The target is a bacterial protein containing a PadR-type transcription regulator N-terminal domain. Its site spans a patch of beta strands, the start of a helix and nearby loops.

Target sequence: MAREQFQTLTEPMYYILLSLMEECCGVDIMEKVETISAGRVKVGPGTLYAMLSKFEENHIIVKTAEIGRRKSYVITDLGKEMVEKEYKRLRIMAEDGERYFRKKI

The binder is an antibody Fv with this starting sequence: VH: QVQLVQSGAEVKKPGASVKVSCKAFGYTFTSYFMHWVRQAPGQGLEWVGWIVPKSGYARYAQKFQGRVTMTRDTSISTAYMELSRLRSDDTAVYYCARGADASGFSYLAYWGQGTMVTVSS VL: DIQMTQSPSSVSASVGDRVTIACQASQSVRRLLNWYQQRPGKAPQLLIYKASTLQSGVPSRFSGSGSGTDFTLTINSLQPEDFATYYCQQGLSSARTFGGGTKLEIK

Predicted starting complex, target first:
Amino acid sequence: MAREQFQTLTEPMYYILLSLMEECCGVDIMEKVETISAGRVKVGPGTLYAMLSKFEENHIIVKTAEIGRRKSYVITDLGKEMVEKEYKRLRIMAEDGERYFRKKI
Amino acid sequence: QVQLVQSGAEVKKPGASVKVSCKAFGYTFTSYFMHWVRQAPGQGLEWVGWIVPKSGYARYAQKFQGRVTMTRDTSISTAYMELSRLRSDDTAVYYCARGADASGFSYLAYWGQGTMVTVSS
Amino acid sequence: DIQMTQSPSSVSASVGDRVTIACQASQSVRRLLNWYQQRPGKAPQLLIYKASTLQSGVPSRFSGSGSGTDFTLTINSLQPEDFATYYCQQGLSSARTFGGGTKLEIK
Repeated sequence: MAREQFQTLTEPMYYILLSLMEECCGVDIMEKVETISAGRVKVGPGTLYAMLSKFEENHIIVKTAEIGRRKSYVITDLGKEMVEKEYKRLRIMAEDGERYFRKKI
Repeated sequence: QVQLVQSGAEVKKPGASVKVSCKAFGYTFTSYFMHWVRQAPGQGLEWVGWIVPKSGYARYAQKFQGRVTMTRDTSISTAYMELSRLRSDDTAVYYCARGADASGFSYLAYWGQGTMVTVSS
Repeated sequence: DIQMTQSPSSVSASVGDRVTIACQASQSVRRLLNWYQQRPGKAPQLLIYKASTLQSGVPSRFSGSGSGTDFTLTINSLQPEDFATYYCQQGLSSARTFGGGTKLEIK
């Protein structure tokens, strides 16, 4: 599951999964991604639904509602593990860079 | 404290239906999946399905598709499992079980006491 | 569906013994493997989750290990209350499949 090609998360994938730490439907996911990222990341509907389909196929998220055409999802334990791993990776990279770019105190 | 209290034992004839209830205490009922798991006498555990209490959306094991319906009443924090067209091999203890956390699809931390359903031919 | 195979189906042991129980998945479930204990006439109880994390209140003589497809449950210094049936369960897919169980009996 989550093939070895998913060893890291792209920026949109990371924020989509953060948005799904609580149950959420498609329109709300796009809004959450923009809010969490302070406008730096925007995901259109087509890209979003393609990613959600791939995440569900790979057990990263699970569908929790389908009312008409509106689908809601929540992150799984696998998805949380993947986001946590990516968070730790990014923090390490930021720490490694800090000594080269940190303001003199 | 989290507690799941199930309805009492049932005796049914083949072809009938049974509806088992699971009343939840000590937590926000709509925030967690509810699972149903059964165990035939002397046998192992068999997953039947789950329901999302907030939406009513449910998923069932393929074996039970078409014969099981899971519902809930959020006003009394109660989940239901109905199994129709009963046959003798549906004789089992039926458990409800709740996942560990609200933010994800997780392991089964809390279990009801079980409901014995006997289908006598 | 992901198939879960437990071995042995039963084991006889004495108080104080060390016992290991194996669980094998038909495909990788990463670390998403849970263990349950069921005493006769009682509901199952969560013992270990995510392969190796003990549920609150579980004695430290229990431990779990493994990842991918192969997992073990170990009970060190068996106590009288440990004579029960143990089930593994994969937590990866929405169809929450269980192993067939391992009955631990007093010798």

Binder residues are labelled VH or VL, and numbering is sequential along each chain. All structures and outcomes here are computed, not measured, and may be mistaken. Each mutant is made from and compared with the template, the best design so far.

Q: VH V52 in CDR-H2 rests against target T64. Is predicted binding up, down or flat after VH V52->S?

A: Far down, and the starting design remains the template. The mutant cannot be placed reliably on the target. Small, polar serine probably fails to replace valine's nonpolar contact with the strand.

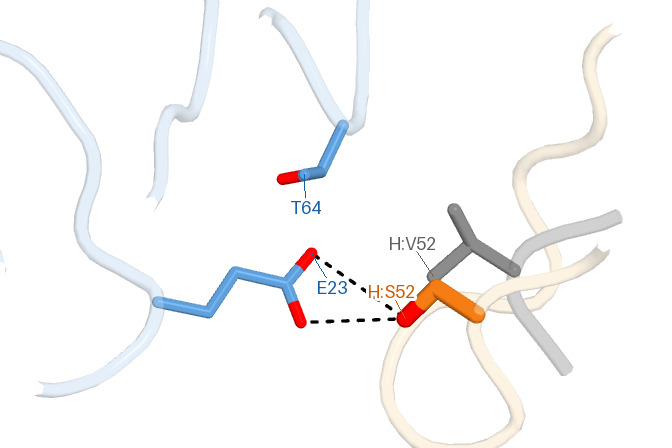
VH V52->S is shown with the old side chain in gray, the new one in orange and target E23 and T64 in blue. These views use one predicted model apiece and draw its polar contacts as dashes; the text counts only contacts that most of the models share.

Q: VH S103 in CDR-H3 grazes target M21, V74, I75 and K80, while VL L92 in CDR-L3 lies against target H59 and L78. How do VH S103->Y and VL L92->N alter recognition?

A: Predicted recognition worsens greatly, and no dependable binding arrangement emerges. Tyrosine may crowd the interface, or asparagine may spoil a hydrophobic contact.

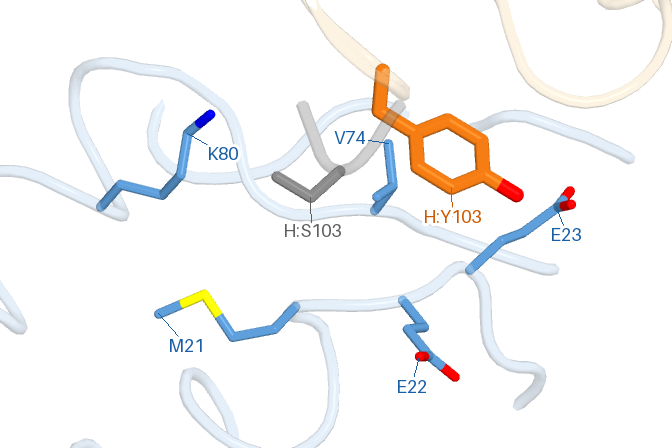
VH S103->Y is overlaid on the template's pose, near target M21, E22, E23, V74 and K80.

Q: Does VH S103->G, removing that same lightly touching side chain, make the binder stick better?

A: No, predicted binding stays roughly where it was, and serine is kept. Glycine just brushes target V74, suggesting that the serine side chain contributes little in this template.

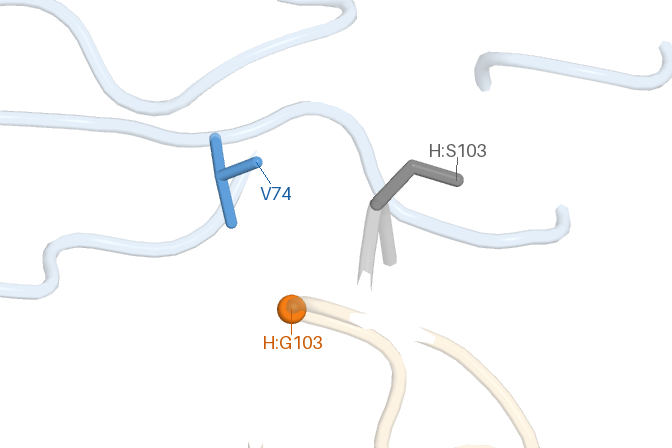
VH S103->G appears beside target V74, with the template overlaid on the mutant's pose.

Q: VH D101 in CDR-H3 forms a salt bridge with target K80 but lies near the like-charged D77. VL S93 in CDR-L3 skims target H59. Is binding up, down or flat after VH D101->K and VL S93->Y?

A: Down, in the prediction. VL Y93 settles against target H59, but VH K101 finds no lasting partner. Repulsion from target K80 may contribute, though the two mutations' effects cannot be separated.

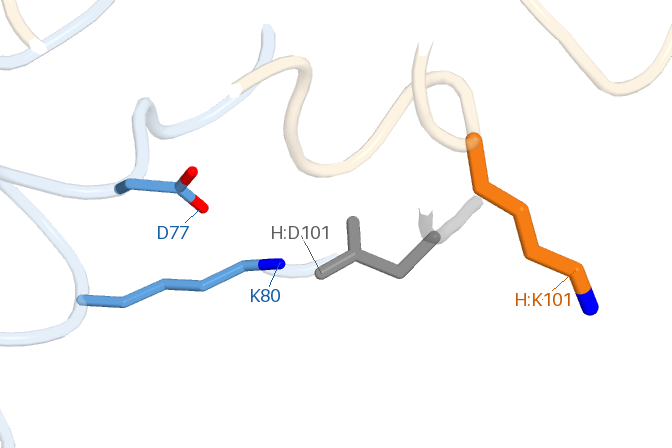
VH D101->K is shown with target D77 and K80.

Q: VL R30 in CDR-L1 leans on target L78, and VH D101 pairs with target K80. How do VH D101->S and VL R30->Y alter recognition?

A: Modelled recognition is essentially unchanged, so the template stands. VH S101 only grazes target K80, and VL Y30 keeps the contact with target L78. Relief from repulsion by target D77 may offset the lost salt bridge.

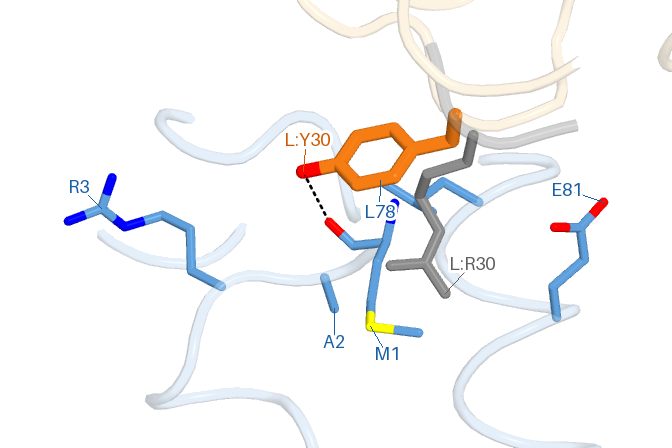
VL R30->Y is shown with target M1, A2, R3, L78 and E81.

Q: VH Y57 in CDR-H2 covers target K63, T64 and A65. In CDR-L1, VL R31 brushes target E81 and VL L32 meets target L78. Do VH Y57->G, VL R31->K and VL L32->Q make the binder stick better?

A: No, they make predicted binding much worse, leaving the binder's placement uncertain. Removing the ring from the strand and putting a polar amide beside target L78 are both plausible causes.

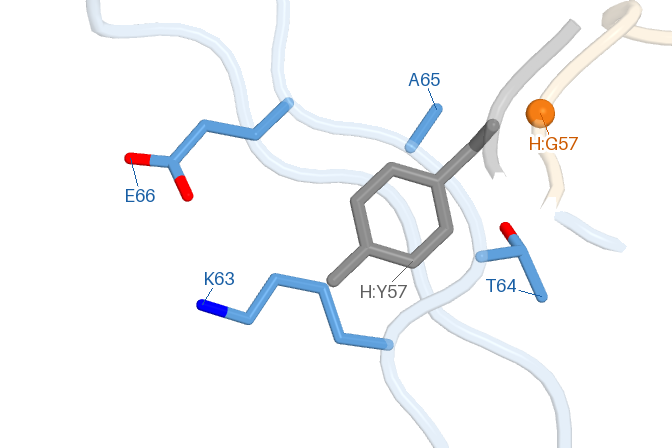
VH Y57->G is shown along target K63, T64, A65 and E66.

Q: VH K54 in CDR-H2 just reaches target E23, VH Y57 covers the strand, and VL L92 contacts target H59 and L78. Is binding up, down or flat after VH K54->E, VH Y57->F and VL L92->A?

A: Sharply down, as computed, with no trustworthy picture of the complex. Glutamate may repel target E23, phenylalanine lacks tyrosine's hydroxyl, and alanine offers less hydrophobic surface. Any of these could matter.

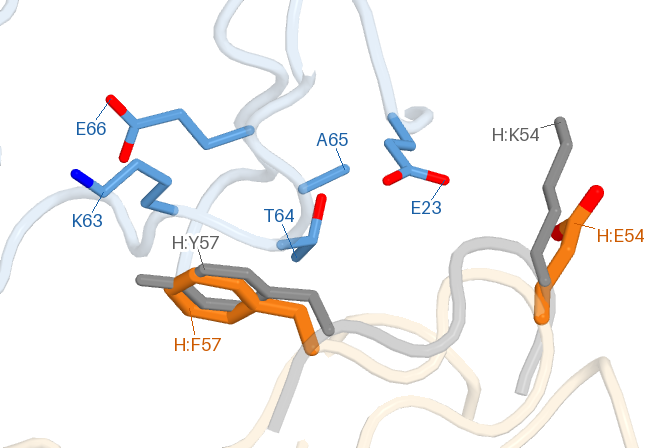
VH Y57->F and VH K54->E appear with target E23 and K63 through E66.

Q: VH S55 in CDR-H2 hydrogen-bonds to the backbone of target T64 and sits against A65. How does VH S55->R alter recognition?

A: Predicted recognition worsens. Arginine keeps the contact with target A65 and gains a salt bridge to E23, but loses the backbone bond. That short, precisely directed bond seems worth more than a charge pair on a flexible side chain.

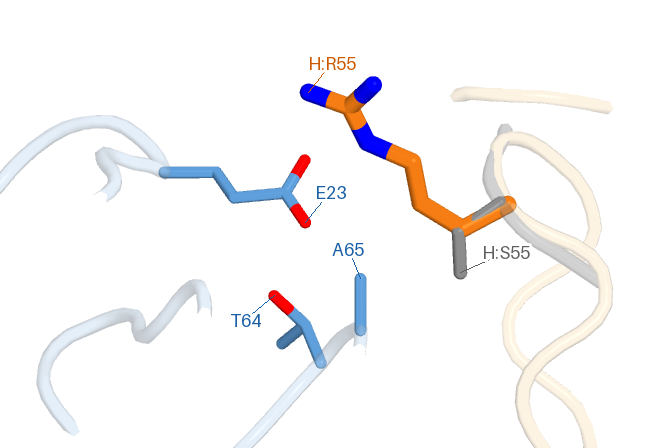
VH S55->R is shown with target E23, T64 and A65.

Q: VH S55 and VH Y57 hold the strand around target T64, while VL R31 lightly meets target E81. Do VH S55->K, VH Y57->L and VL R31->T make the binder stick better?

A: No, expected binding is far worse, and the new contacts cannot be read with confidence. Losing both serine's hydrogen bond and the broad aromatic ring probably loosens the hold on the strand, though the VL mutation may also contribute.

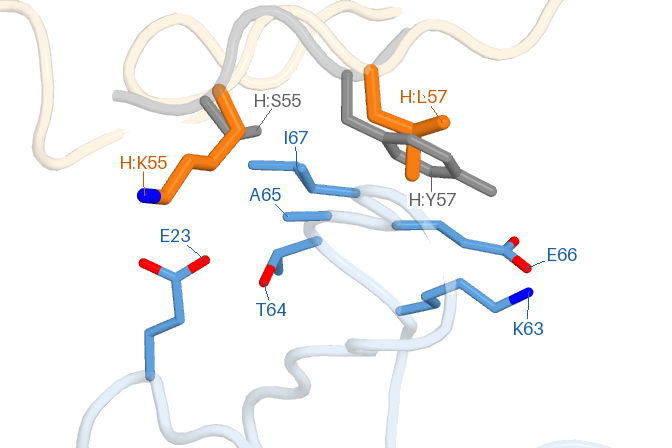
VH Y57->L and VH S55->K appear with target E23 and K63 through I67.

Q: VL L32 rests on target L78 in the helix. Is binding up, down or flat after VL L32->F?

A: Up, by prediction, and this mutant becomes the template. Phenylalanine spreads across target D77, L78 and E81. Wider coverage of the helix likely explains the gain, which comes despite losing the salt bridge between VH D101 and target K80.

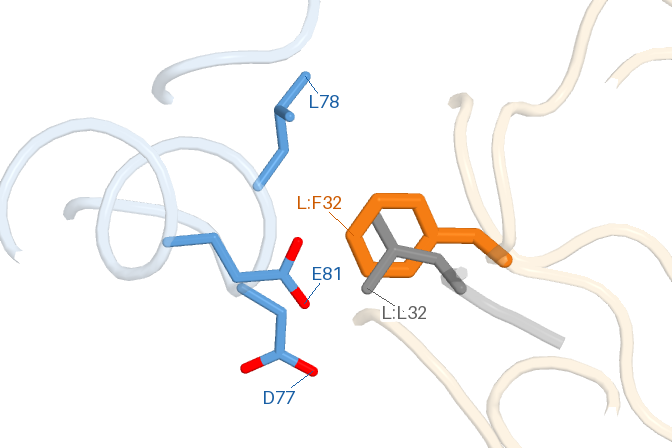
VL L32->F is shown with target D77, L78 and E81.

Q: VL F32 now covers that helical patch, VH S106 in CDR-H3 grazes target D77, and VL S94 in CDR-L3 grazes target V62. How do VH S106->A, VL F32->I and VL S94->N alter recognition?

A: Computed recognition worsens, although VL R31 gains a salt bridge to target E81. Alanine and asparagine keep their predecessors' faint contacts, while isoleucine rests only on target L78. Loss of the ring's reach is the likeliest cause.

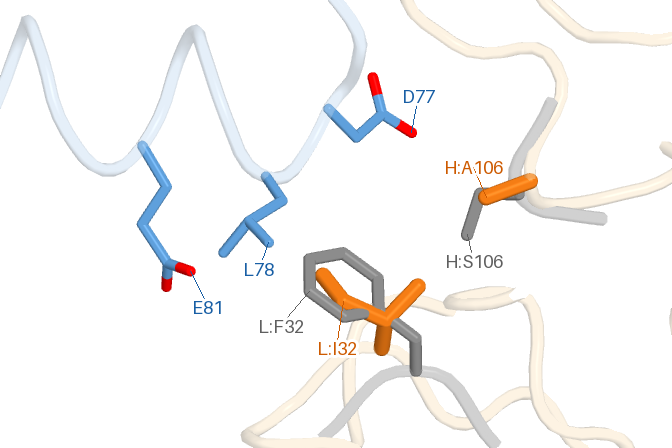
VL F32->I and VH S106->A appear with target D77, L78 and E81.

Q: VH F105 in CDR-H3 presses on target V62 and T76, VL R30 meets target L78, and VL R96 in CDR-L3 has no consistent target contact. Do VH F105->T, VL R30->Y and VL R96->F make the binder stick better?

A: Yes, they improve predicted binding, and all three enter the template. Threonine only skims target V62 and T76, tyrosine stays on target L78, and phenylalanine makes no stable contact with the target. These contacts do not explain the gain.

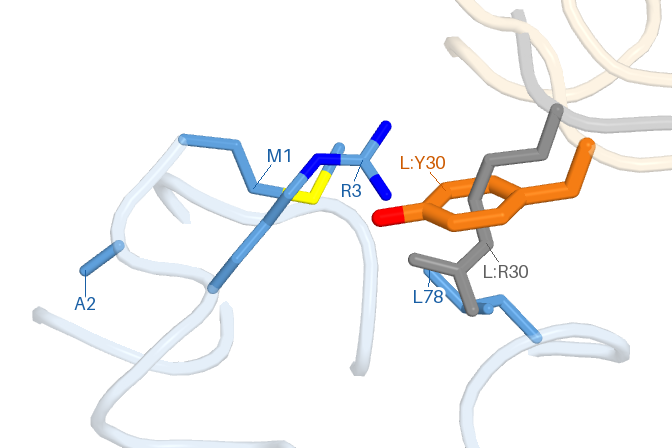
VL R30->Y is shown with target M1, A2, R3 and L78.

Q: VH G104 in CDR-H3 makes glancing contact with target D77, as VL R31 does with target E81. Is binding up, down or flat after VH G104->P and VL R31->M?

A: Up, as modelled, and both are carried forward. Proline nestles against target V62, V74, I75 and T76, while methionine brushes target F6 and E81. VH S103 now hydrogen-bonds to target D77, and VH T105 bonds to that residue's backbone and rests on target T76. VL K50 in CDR-L2 loses its salt bridge to target D77. Proline plausibly fills space and stiffens the loop, but neither mutation is tested alone.

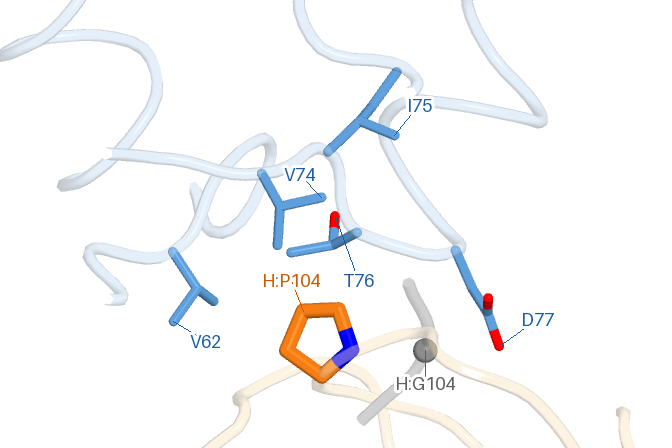
VH G104->P is shown with target V62 and V74 through D77.

Q: VL S28 in CDR-L1 hydrogen-bonds to target E4, VL F32 covers the helix, and VL L92 contacts target H59 and L78. How do VL S28->E, VL F32->Y and VL L92->G alter recognition?

A: Predicted recognition worsens greatly. Glutamate grazes target R3, to which glycine's backbone hydrogen-bonds. Tyrosine lies on target D77 and L78 and bonds to the D77 backbone. VH F33 in CDR-H1 gains contact with target V62, but VH S103 and VH T105 lose their hold on target D77 and T76. The binder may shift once the leucine's support is gone, though any of the mutations could contribute.

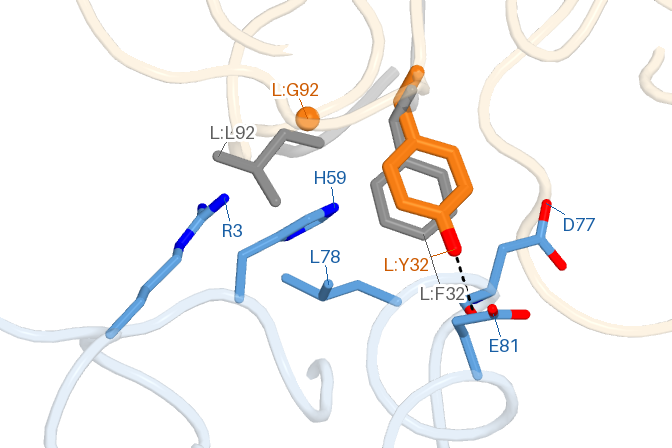
VL F32->Y and VL L92->G appear with target R3, H59, D77, L78 and E81.

Q: VH S103 and VH T105 both hydrogen-bond to target D77, and the threonine also contacts target T76. Do VH S103->G and VH T105->I make the binder stick better?

A: No, expected binding stays about level, and the template is kept. Glycine has no lasting contact, and isoleucine merely brushes target D77 and K80. VH S106 now sits against target D77 and bonds to it through both backbone and side chain, which probably compensates.

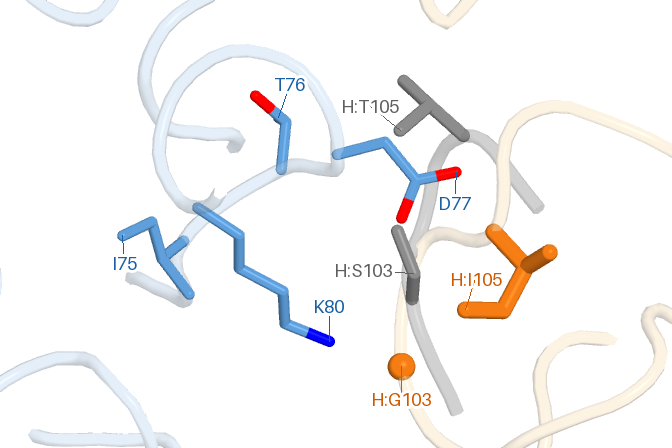
VH T105->I and VH S103->G appear with target I75, T76, D77 and K80.

Q: VH T105 holds target T76 and D77, VL Y30 now lies on target E4, F6 and L78, and VL K50 forms a salt bridge with target E81. Is binding up, down or flat after VH T105->V, VL Y30->F and VL K50->P?

A: Far down, in the prediction. Valine and proline make no sustained target contact, while phenylalanine rests on target R3 and L78. The lost polar bonds may be responsible, and proline may also distort CDR-L2.

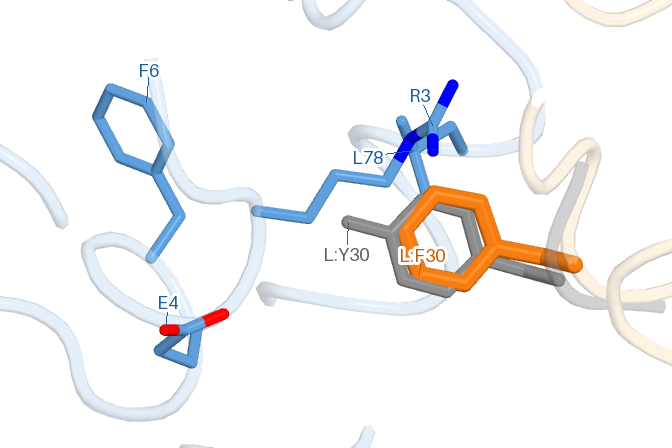
VL Y30->F is shown with target R3, E4, F6 and L78.

Q: VL M31 lightly touches target F6 and E81. How does VL M31->N alter recognition?

A: Modelled recognition worsens greatly, and the mutant has no reliable docked position. Such light contacts do not explain so large a loss. Asparagine might disturb the loop that positions VL Y30 and VL F32.

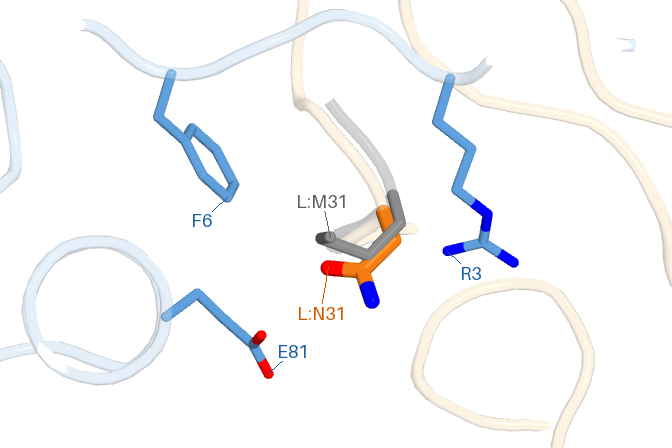
VL M31->N is overlaid on the template's pose, near target R3, F6 and E81.

The best design overall carries VH G104->P and F105->T with VL R30->Y, R31->M, L32->F and R96->F. It is predicted to bind far better than the start, and its interface is modelled with confidence.

Final sequence: VH: QVQLVQSGAEVKKPGASVKVSCKAFGYTFTSYFMHWVRQAPGQGLEWVGWIVPKSGYARYAQKFQGRVTMTRDTSISTAYMELSRLRSDDTAVYYCARGADASPTSYLAYWGQGTMVTVSS VL: DIQMTQSPSSVSASVGDRVTIACQASQSVYMFLNWYQQRPGKAPQLLIYKASTLQSGVPSRFSGSGSGTDFTLTINSLQPEDFATYYCQQGLSSAFTFGGGTKLEIK

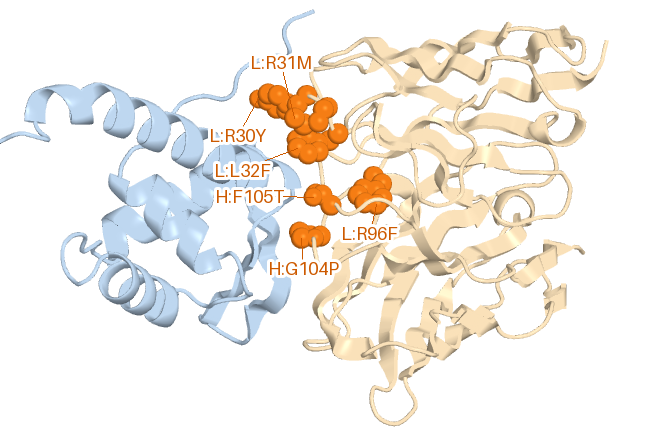
The final complex shows the target in pale blue and the binder in pale orange, with side chains that differ from the start as orange spheres.

On the target's strands, the predictions favor a close fit from CDR-H2: aromatic VH W50 on target V62, nonpolar VH V52 joining VH F33 on target T64, small VH S55 bonding to the backbone, and VH Y57 lying along target K63 through E66. In CDR-H3, the favored design has a compact proline at VH 104 and hydrogen-bond donors facing target D77, a role that VH S103 and VH T105 fill and VH S106 appears able to take over.

On the helix, the predictions favor surrounding target L78 with aromatic and hydrophobic side chains at VL 30, 32 and 92, with the clearest evidence for phenylalanine at VL 32. At the edges, VL S28 bonds to target E4, VL K50 pairs with target E81, and methionine is much preferred to asparagine at VL 31.

The predictions argue against serine at VH 52 and against trading the backbone bond of VH S55 for a salt bridge. Replacing VH Y57 or VL L92 also looks risky, although that evidence comes only from combined mutations.